# A minibinder against a Desulfosporosinus C_GCAxxG_C_C family protein

The surface this binder covers is a largely helical patch of a C_GCAxxG_C_C family protein from Desulfosporosinus, where hydrophobic side chains lie among charged ones. All structures and binding outcomes here are computed, with nothing measured.

Target sequence: MKEINVPTIGVQGLSGPDIAREAMQRGLNCCESVLTAANEVWNLKLSSDLFFAAKLFKEGMGNGCTCGALVGIVLASGVIRERYGLPEDEDLAKRLHSSFKQEYKSSCCAVLRKKQSFFDRISKKGCIRVTEGATAILVKEWENLQPLNEKTT

Starting binder, 88 residues: SNARALELLELFRRFLILEGLAQHFDLKLLDEMIEKFRNGEPDEEDYREIRQFIKDLKKYMEENRHKFARHPEIAERIREIIEELENQ

A model of the two together, with the target as the first chain:
Amino acid sequence: MKEINVPTIGVQGLSGPDIAREAMQRGLNCCESVLTAANEVWNLKLSSDLFFAAKLFKEGMGNGCTCGALVGIVLASGVIRERYGLPEDEDLAKRLHSSFKQEYKSSCCAVLRKKQSFFDRISKKGCIRVTEGATAILVKEWENLQPLNEKTT
Amino acid sequence: SNARALELLELFRRFLILEGLAQHFDLKLLDEMIEKFRNGEPDEEDYREIRQFIKDLKKYMEENRHKFARHPEIAERIREIIEELENQ
């Protein structure tokens, strides 16, 4: 069934990374945008309290580290694991963190921004690209899960 | 020069506003760079970033020709400034 592996579940047939990009374009931060994508892809029906908390992870919590996109994929994965009733995975957060660092070489917003041109920073292309990539890591981790339906939530 | 770099940044800012693209760009960050060049405090890295900005802006203008065509005076002045800076 193509829909179970297709990142087009949710808003207008968009992939998880595309959903996160559009959330960033609406003004949401990296963490909020990853959570938005996860919410749509797996129909998690995330609490508004989680989004309130996510607001504080912008810009590396004001300190340049840790990247909000990375925080977002860890938060989303924690919710996914519980909602799908999956067994404990003590290495889950470590694996996500390692995958992010392998892709971007750092978990720090300040380090990532130094690799971006001024144009990429003002156009939000750099931050959007990182958020899309983080969302892709999330989707790959959970690609075999079917979206939750109304009866399971 | 600082004056030409400043004018370039200000013209691009105005283009973004006129095209309704302000929400898609970090104007706060753009304004911080504008102030560096307006107040005479750019460092060597700022000049390197402006040189790269010129390259990125040229690419952006090609990818968005139709948007810039709606503002021909701004587009032409941007091209003139880029040519001046690249011939330095």

At the outset, the binder's first three helices gather around target F118, F119 and I122, with target R121 and S123 alongside. Each trial makes several swaps in the template, the best design so far, and is compared with it.

## Trial 1: F12L/D26P/M33R

F12L/D26P/M33R scores far below the starting design. No reliable pose emerges, so only the old contacts offer clues. Binder F12 lies against target F119 and I122, M33 against target F118, and D26 forms a backbone-to-backbone hydrogen bond with target I122. Proline lacks a backbone NH and arginine brings charge to a hydrophobic contact; either could hurt.

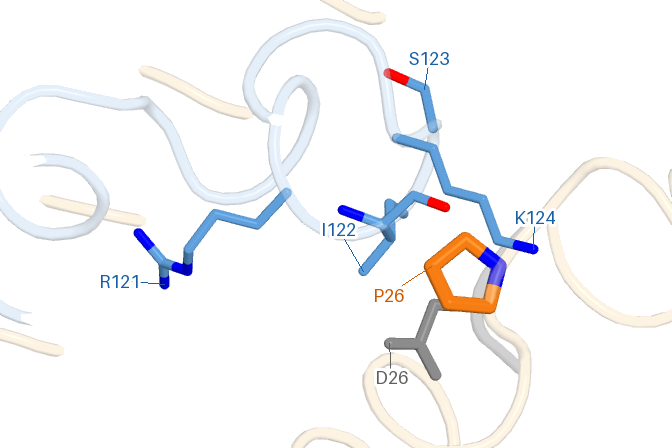
D26P overlaid on the earlier pose near target R121, I122, S123 and K124, with the old side chain gray, the new orange and target residues blue. These views use one predicted model apiece and draw its polar contacts as dashes; the description keeps to bonds found in a majority of the models.

## Trial 2: F25L/L29F/E49D/L57I

With F25L/L29F/E49D/L57I, predicted binding is greatly reduced. The placement is again uncertain. In the template, binder F25 and L29 both touch target I122, and E49 pairs with target R121. Reshaping the first two may spoil that fit.

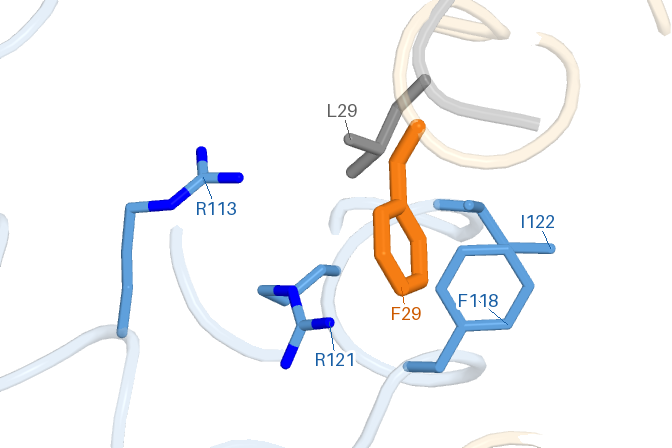
L29F overlaid on the earlier pose, with target R113, F118, R121 and I122.

## Trial 3: H24L/L30V/M33L/E63G

H24L/L30V/M33L/E63G is predicted to bind much more weakly. Binder L24 settles against target Q25 and L33 still meets target F118, but the shorter V30 no longer reaches F118, and binder F12 loses target I122. Thinner hydrophobic packing is a plausible cause, and glycine may also loosen helix 3.

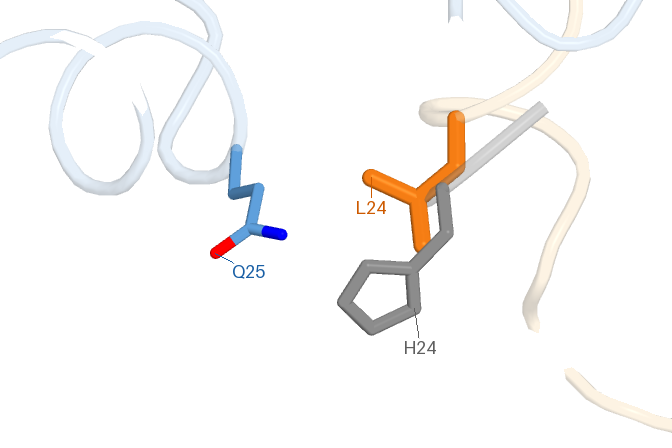
H24L beside target Q25.

## Trial 4: F25T/D26E/L29Y/E63Y

F25T/D26E/L29Y/E63Y falls far below the template. The complex cannot be modelled with confidence. Binder positions 25, 26 and 29 all touch target I122 in the template, so changing them together may disrupt its seat.

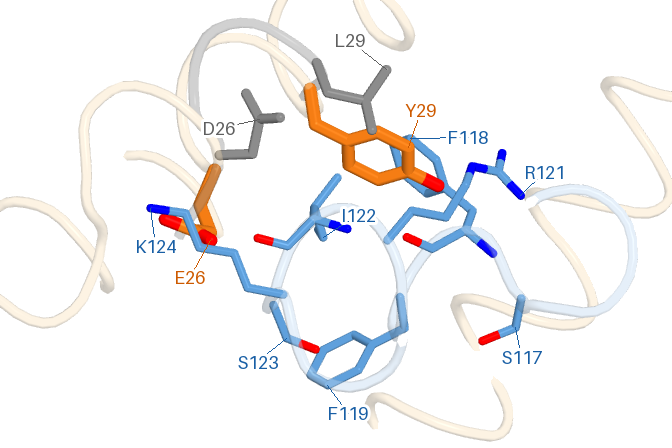
D26E and L29Y overlaid on the earlier pose, near target F118, R121 and I122.

## Trial 5: F12Y/F25H/L29E/M33A

Predicted binding is essentially unchanged by F12Y/F25H/L29E/M33A, and the template stays. Binder Y12, H25 and A33 keep their predecessors' partners. E29 still lies against target R121 and I122 while adding salt bridges to target R113 and R121. An acid suits those arginines, though the smaller alanine at 33 may offset any gain.

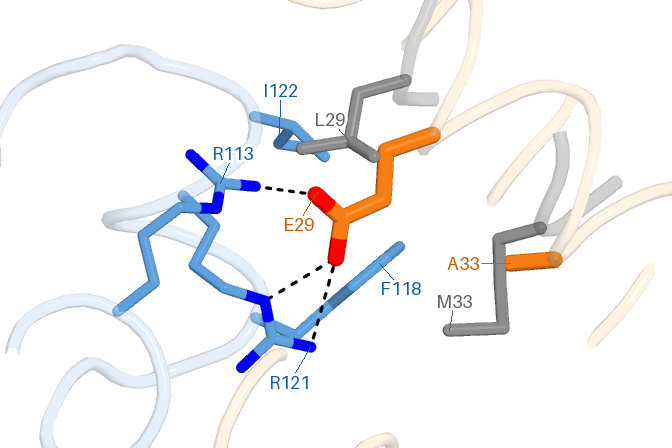
L29E and M33A with target R113, F118, R121 and I122.

## Trial 6: F25R/L29E/L30M

F25R/L29E/L30M scores above the starting design and becomes the template. The pose shifts: binder R25 lies against target E59 and R113, despite sharing the latter's charge, where phenylalanine touched I122 and S123. Binder E29 bridges target R113 and R121, while M30 keeps target I122 but not F118.

Binder helix 1 gains contacts with target F118 and S123, whereas D26 loses its backbone hydrogen bond and E49 its salt bridge. Better charge matching may explain the gain, but no swap is isolated.

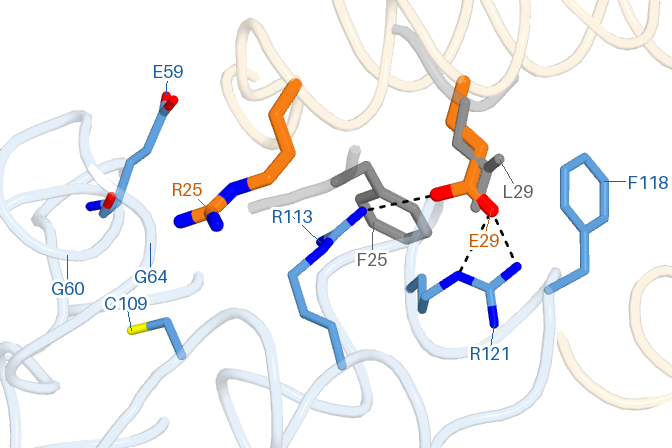
L29E and F25R, with the old binder overlaid on the new pose, near target E59, R113, F118 and R121.

## Trial 7: D26Q/E49D/I54P/L57M

D26Q/E49D/I54P/L57M is predicted to bind more tightly, and all four swaps carry forward. Binder position 26 trades a salt bridge with target R113 for a hydrogen bond to the target I122 backbone and contact with K124. Glutamine's length and hydrogen-bonding amide seem well suited here.

Binder D49 picks up target F118 and Y60 adds target S123, while M57 only grazes target F119. P54 makes no lasting contact, so this is no argument for prolines in helices.

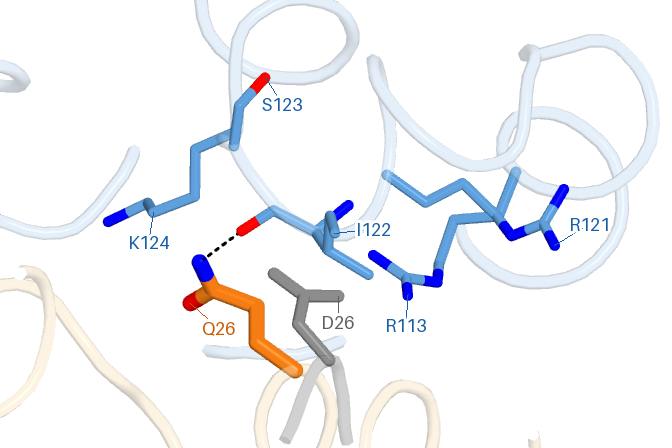
D26Q among target R113, R121, I122, S123 and K124.

## Trial 8: R25H/M30V/M57Y/N64L

R25H/M30V/M57Y/N64L sharply reduces predicted binding. There is no trustworthy pose to inspect. In the template, binder R25 forms a salt bridge with target E59, which the shorter, mostly neutral histidine is unlikely to keep. Valine at 30 may also cover target I122 less well than methionine.

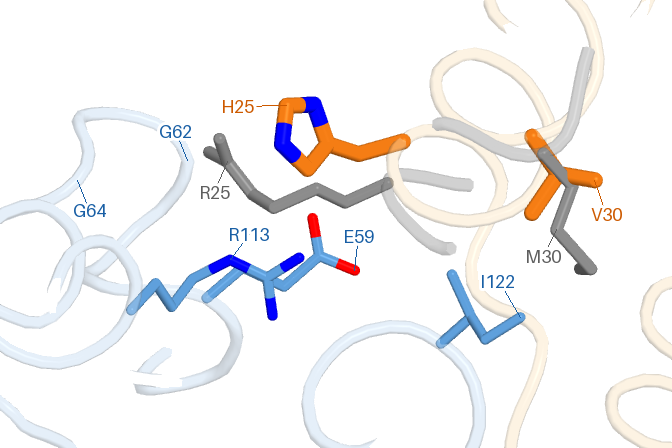
R25H and M30V overlaid on the earlier pose, with target E59, R113 and I122.

## Trial 9: K59R/Y60S/K67L

K59R/Y60S/K67L scores below the template. Binder position 59 no longer sits near the like charge of target K125, but S60 keeps only target F119, losing S123. Leucine at 67 cannot make lysine's hydrogen bond to the target Q25 backbone. These losses probably outweigh any relief from repulsion.

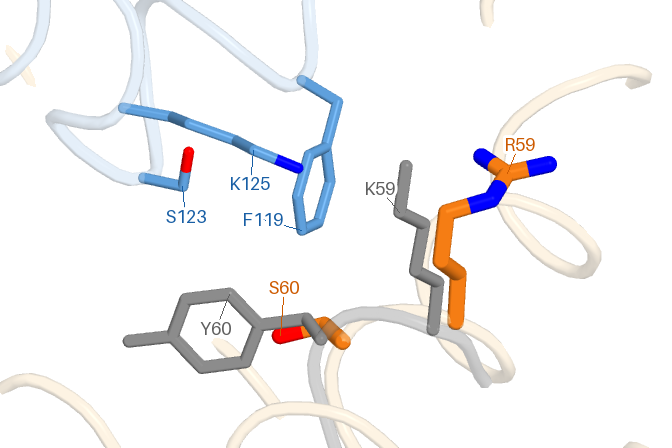
Y60S and K59R near target F119, S123 and K125.

## Trial 10: F12K/L16M/K67Y

For F12K/L16M/K67Y, predicted binding is heavily reduced. Binder K12 hydrogen-bonds to target S123, but replaces a ring with a charged chain against target F119 and I122, probably a poor trade. M16 remains marginal, and Y67 loses the bond to target Q25. Binder R25 and E29 both give up interactions with target R113.

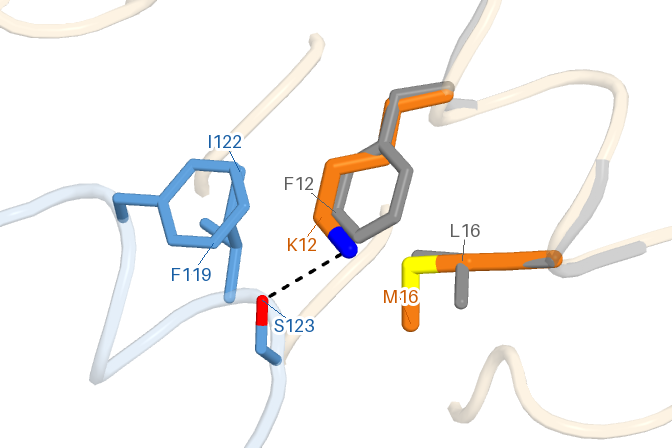
F12K and L16M, with the old binder overlaid on the new pose, beside target F119, I122 and S123.

## Trial 11: Q26R/M33F/Y60E

Q26R/M33F/Y60E is predicted to bind more weakly. Binder R26 moves its hydrogen bond from the backbone of target I122 to that of R121, and brings positive charge near target R113. F33 keeps target F118, while E60 gains a salt bridge with target K125 but loses S123. Repulsion and the missing tyrosine ring could both contribute.

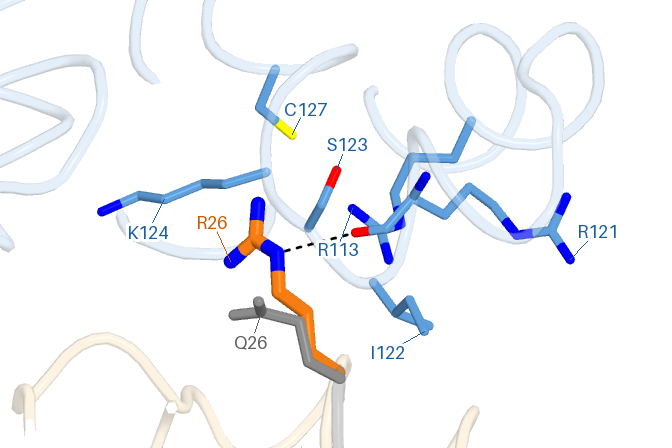
Q26R with target R113, R121, I122 and K124.

## Trial 12: Q23S/H24N/R51E/I78Q

Predicted binding improves with Q23S/H24N/R51E/I78Q, which becomes the template. In the binder's loop, Q23 only brushed target E59 and K124, whereas serine hydrogen-bonds to E59. N24, E51 and Q78 have no persistent target contact.

The new bond is the visible candidate, though indirect effects remain possible. The gain comes despite binder E29 losing its bridge to target R113 and F53 losing target F118.

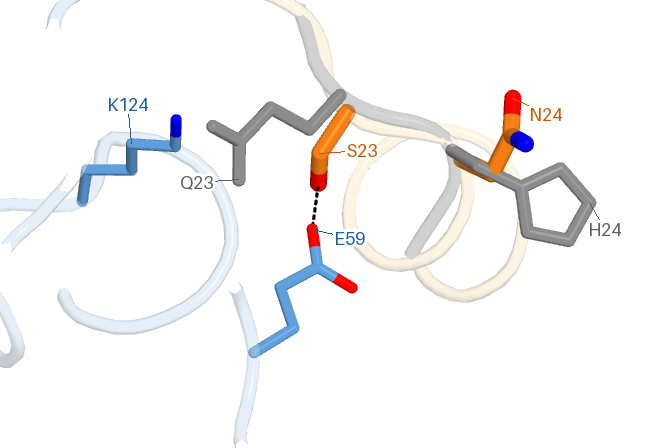
Q23S and H24N near target E59 and K124.

## Trial 13: F12M/L21M/S23L

F12M/L21M/S23L scores far below the template. Its position on the target is unresolved. The swaps remove binder F12's ring from target F119, I122 and S123, along with the serine hydroxyl that bonds to target E59. Either loss could matter.

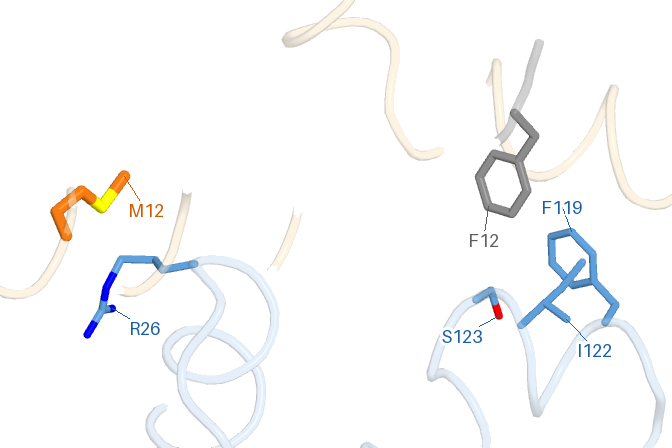
F12M overlaid on the earlier pose, with target F119, I122 and S123.

## Trial 14: L21E/Y60W/E63D/K67T

A large drop in predicted binding follows L21E/Y60W/E63D/K67T. Binder E21 gains a salt bridge with target K124, but W60 loses target S123, D63 loses glutamate's bridge to target K125, and T67 merely skims target Q25. The bond from binder S23 to target E59 also goes. Shorter side chains at 63 and 67 apparently cannot span the gap.

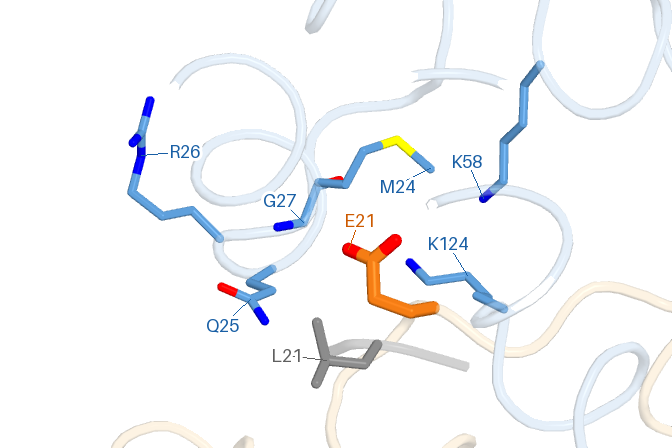
L21E near target M24, Q25, R26, G27 and K124.

## Trial 15: L21Y/S23N/D49T

L21Y/S23N/D49T comes in below the template. Binder Y21 adds packing and a backbone hydrogen bond with target K124, N23 keeps the bond to target E59, and T49 still touches target F118. These contacts do not explain the decline.

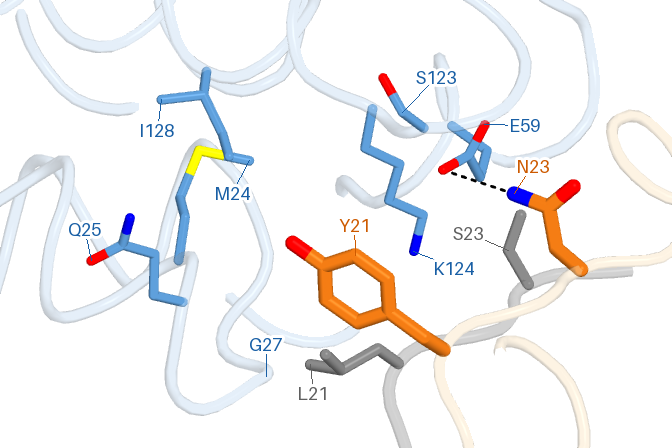
L21Y and S23N with target Q25, E59 and K124.

## Trial 16: F12L/Q26L/E63D/K67L

F12L/Q26L/E63D/K67L is predicted to bind far more weakly. Binder L12 scarcely reaches target F119 and I122. L26 still lies against target I122 and K124 but loses the hydrogen bond, while D63 and L67 lose target K125 and Q25, respectively. Binder E29 regains its bridge to target R113, apparently too little to compensate.

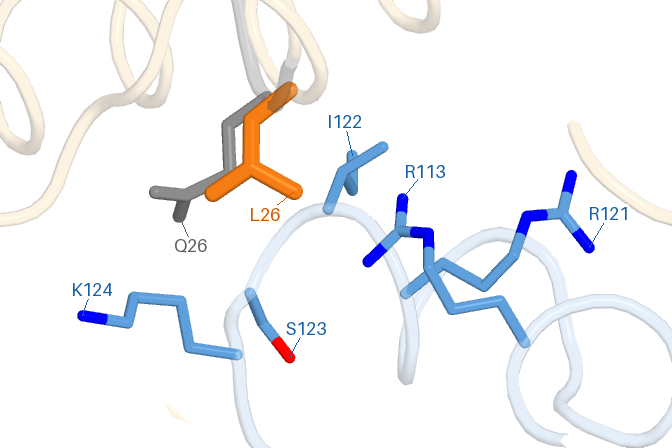
Q26L beside target R113, R121, I122, S123 and K124.

## What this target wants from a binder

The best design comes from trial 12 and carries the swaps of trials 6, 7 and 12. It scores far above the start, with a confidently predicted interface.

Final binder: SNARALELLELFRRFLILEGLASNRQLKEMDEMIEKFRNGEPDEEDYRDIEQFPKDMKKYMEENRHKFARHPEIAERQREIIEELENQ

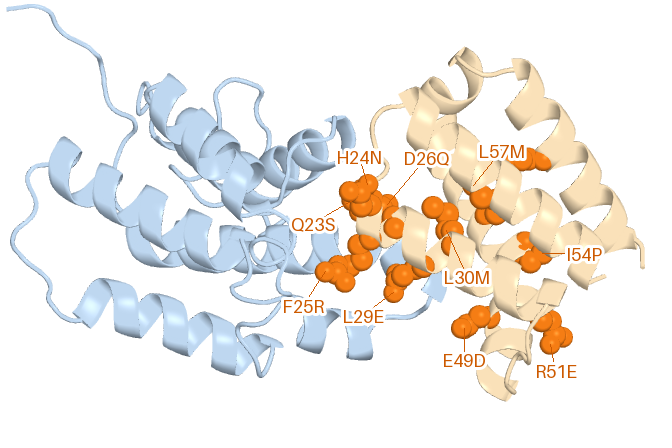
The final complex, with the target pale blue, the binder pale orange and side chains that differ from the start as orange spheres.

The predictions favor hydrophobic cover for target F118, F119 and I122. Binder F12, F53 and Y60 meet F119, L9 and M33 meet F118, and F12 and M30 meet I122. Position 12 appears to need an aromatic ring, and tyrosine at 60 reaches target S123 where serine, glutamate and tryptophan do not.

Around that core, they favor polar side chains with the right reach. Binder S23 offers a hydroxyl and R25 a positive charge to target E59, while the acids E29 and E63 pair with target R121 and K125. Binder Q26 and K67 hydrogen-bond to the target backbone at I122 and Q25.

The swaps to avoid, on these predictions, are a nonaromatic residue at binder position 12, an aromatic at 29, valine at 30, aspartate at 63, and those that remove the hydrogen bond at 26 or 67. A new salt bridge is no guarantee of a better design. Because swaps always came in groups, each of these preferences remains an inference.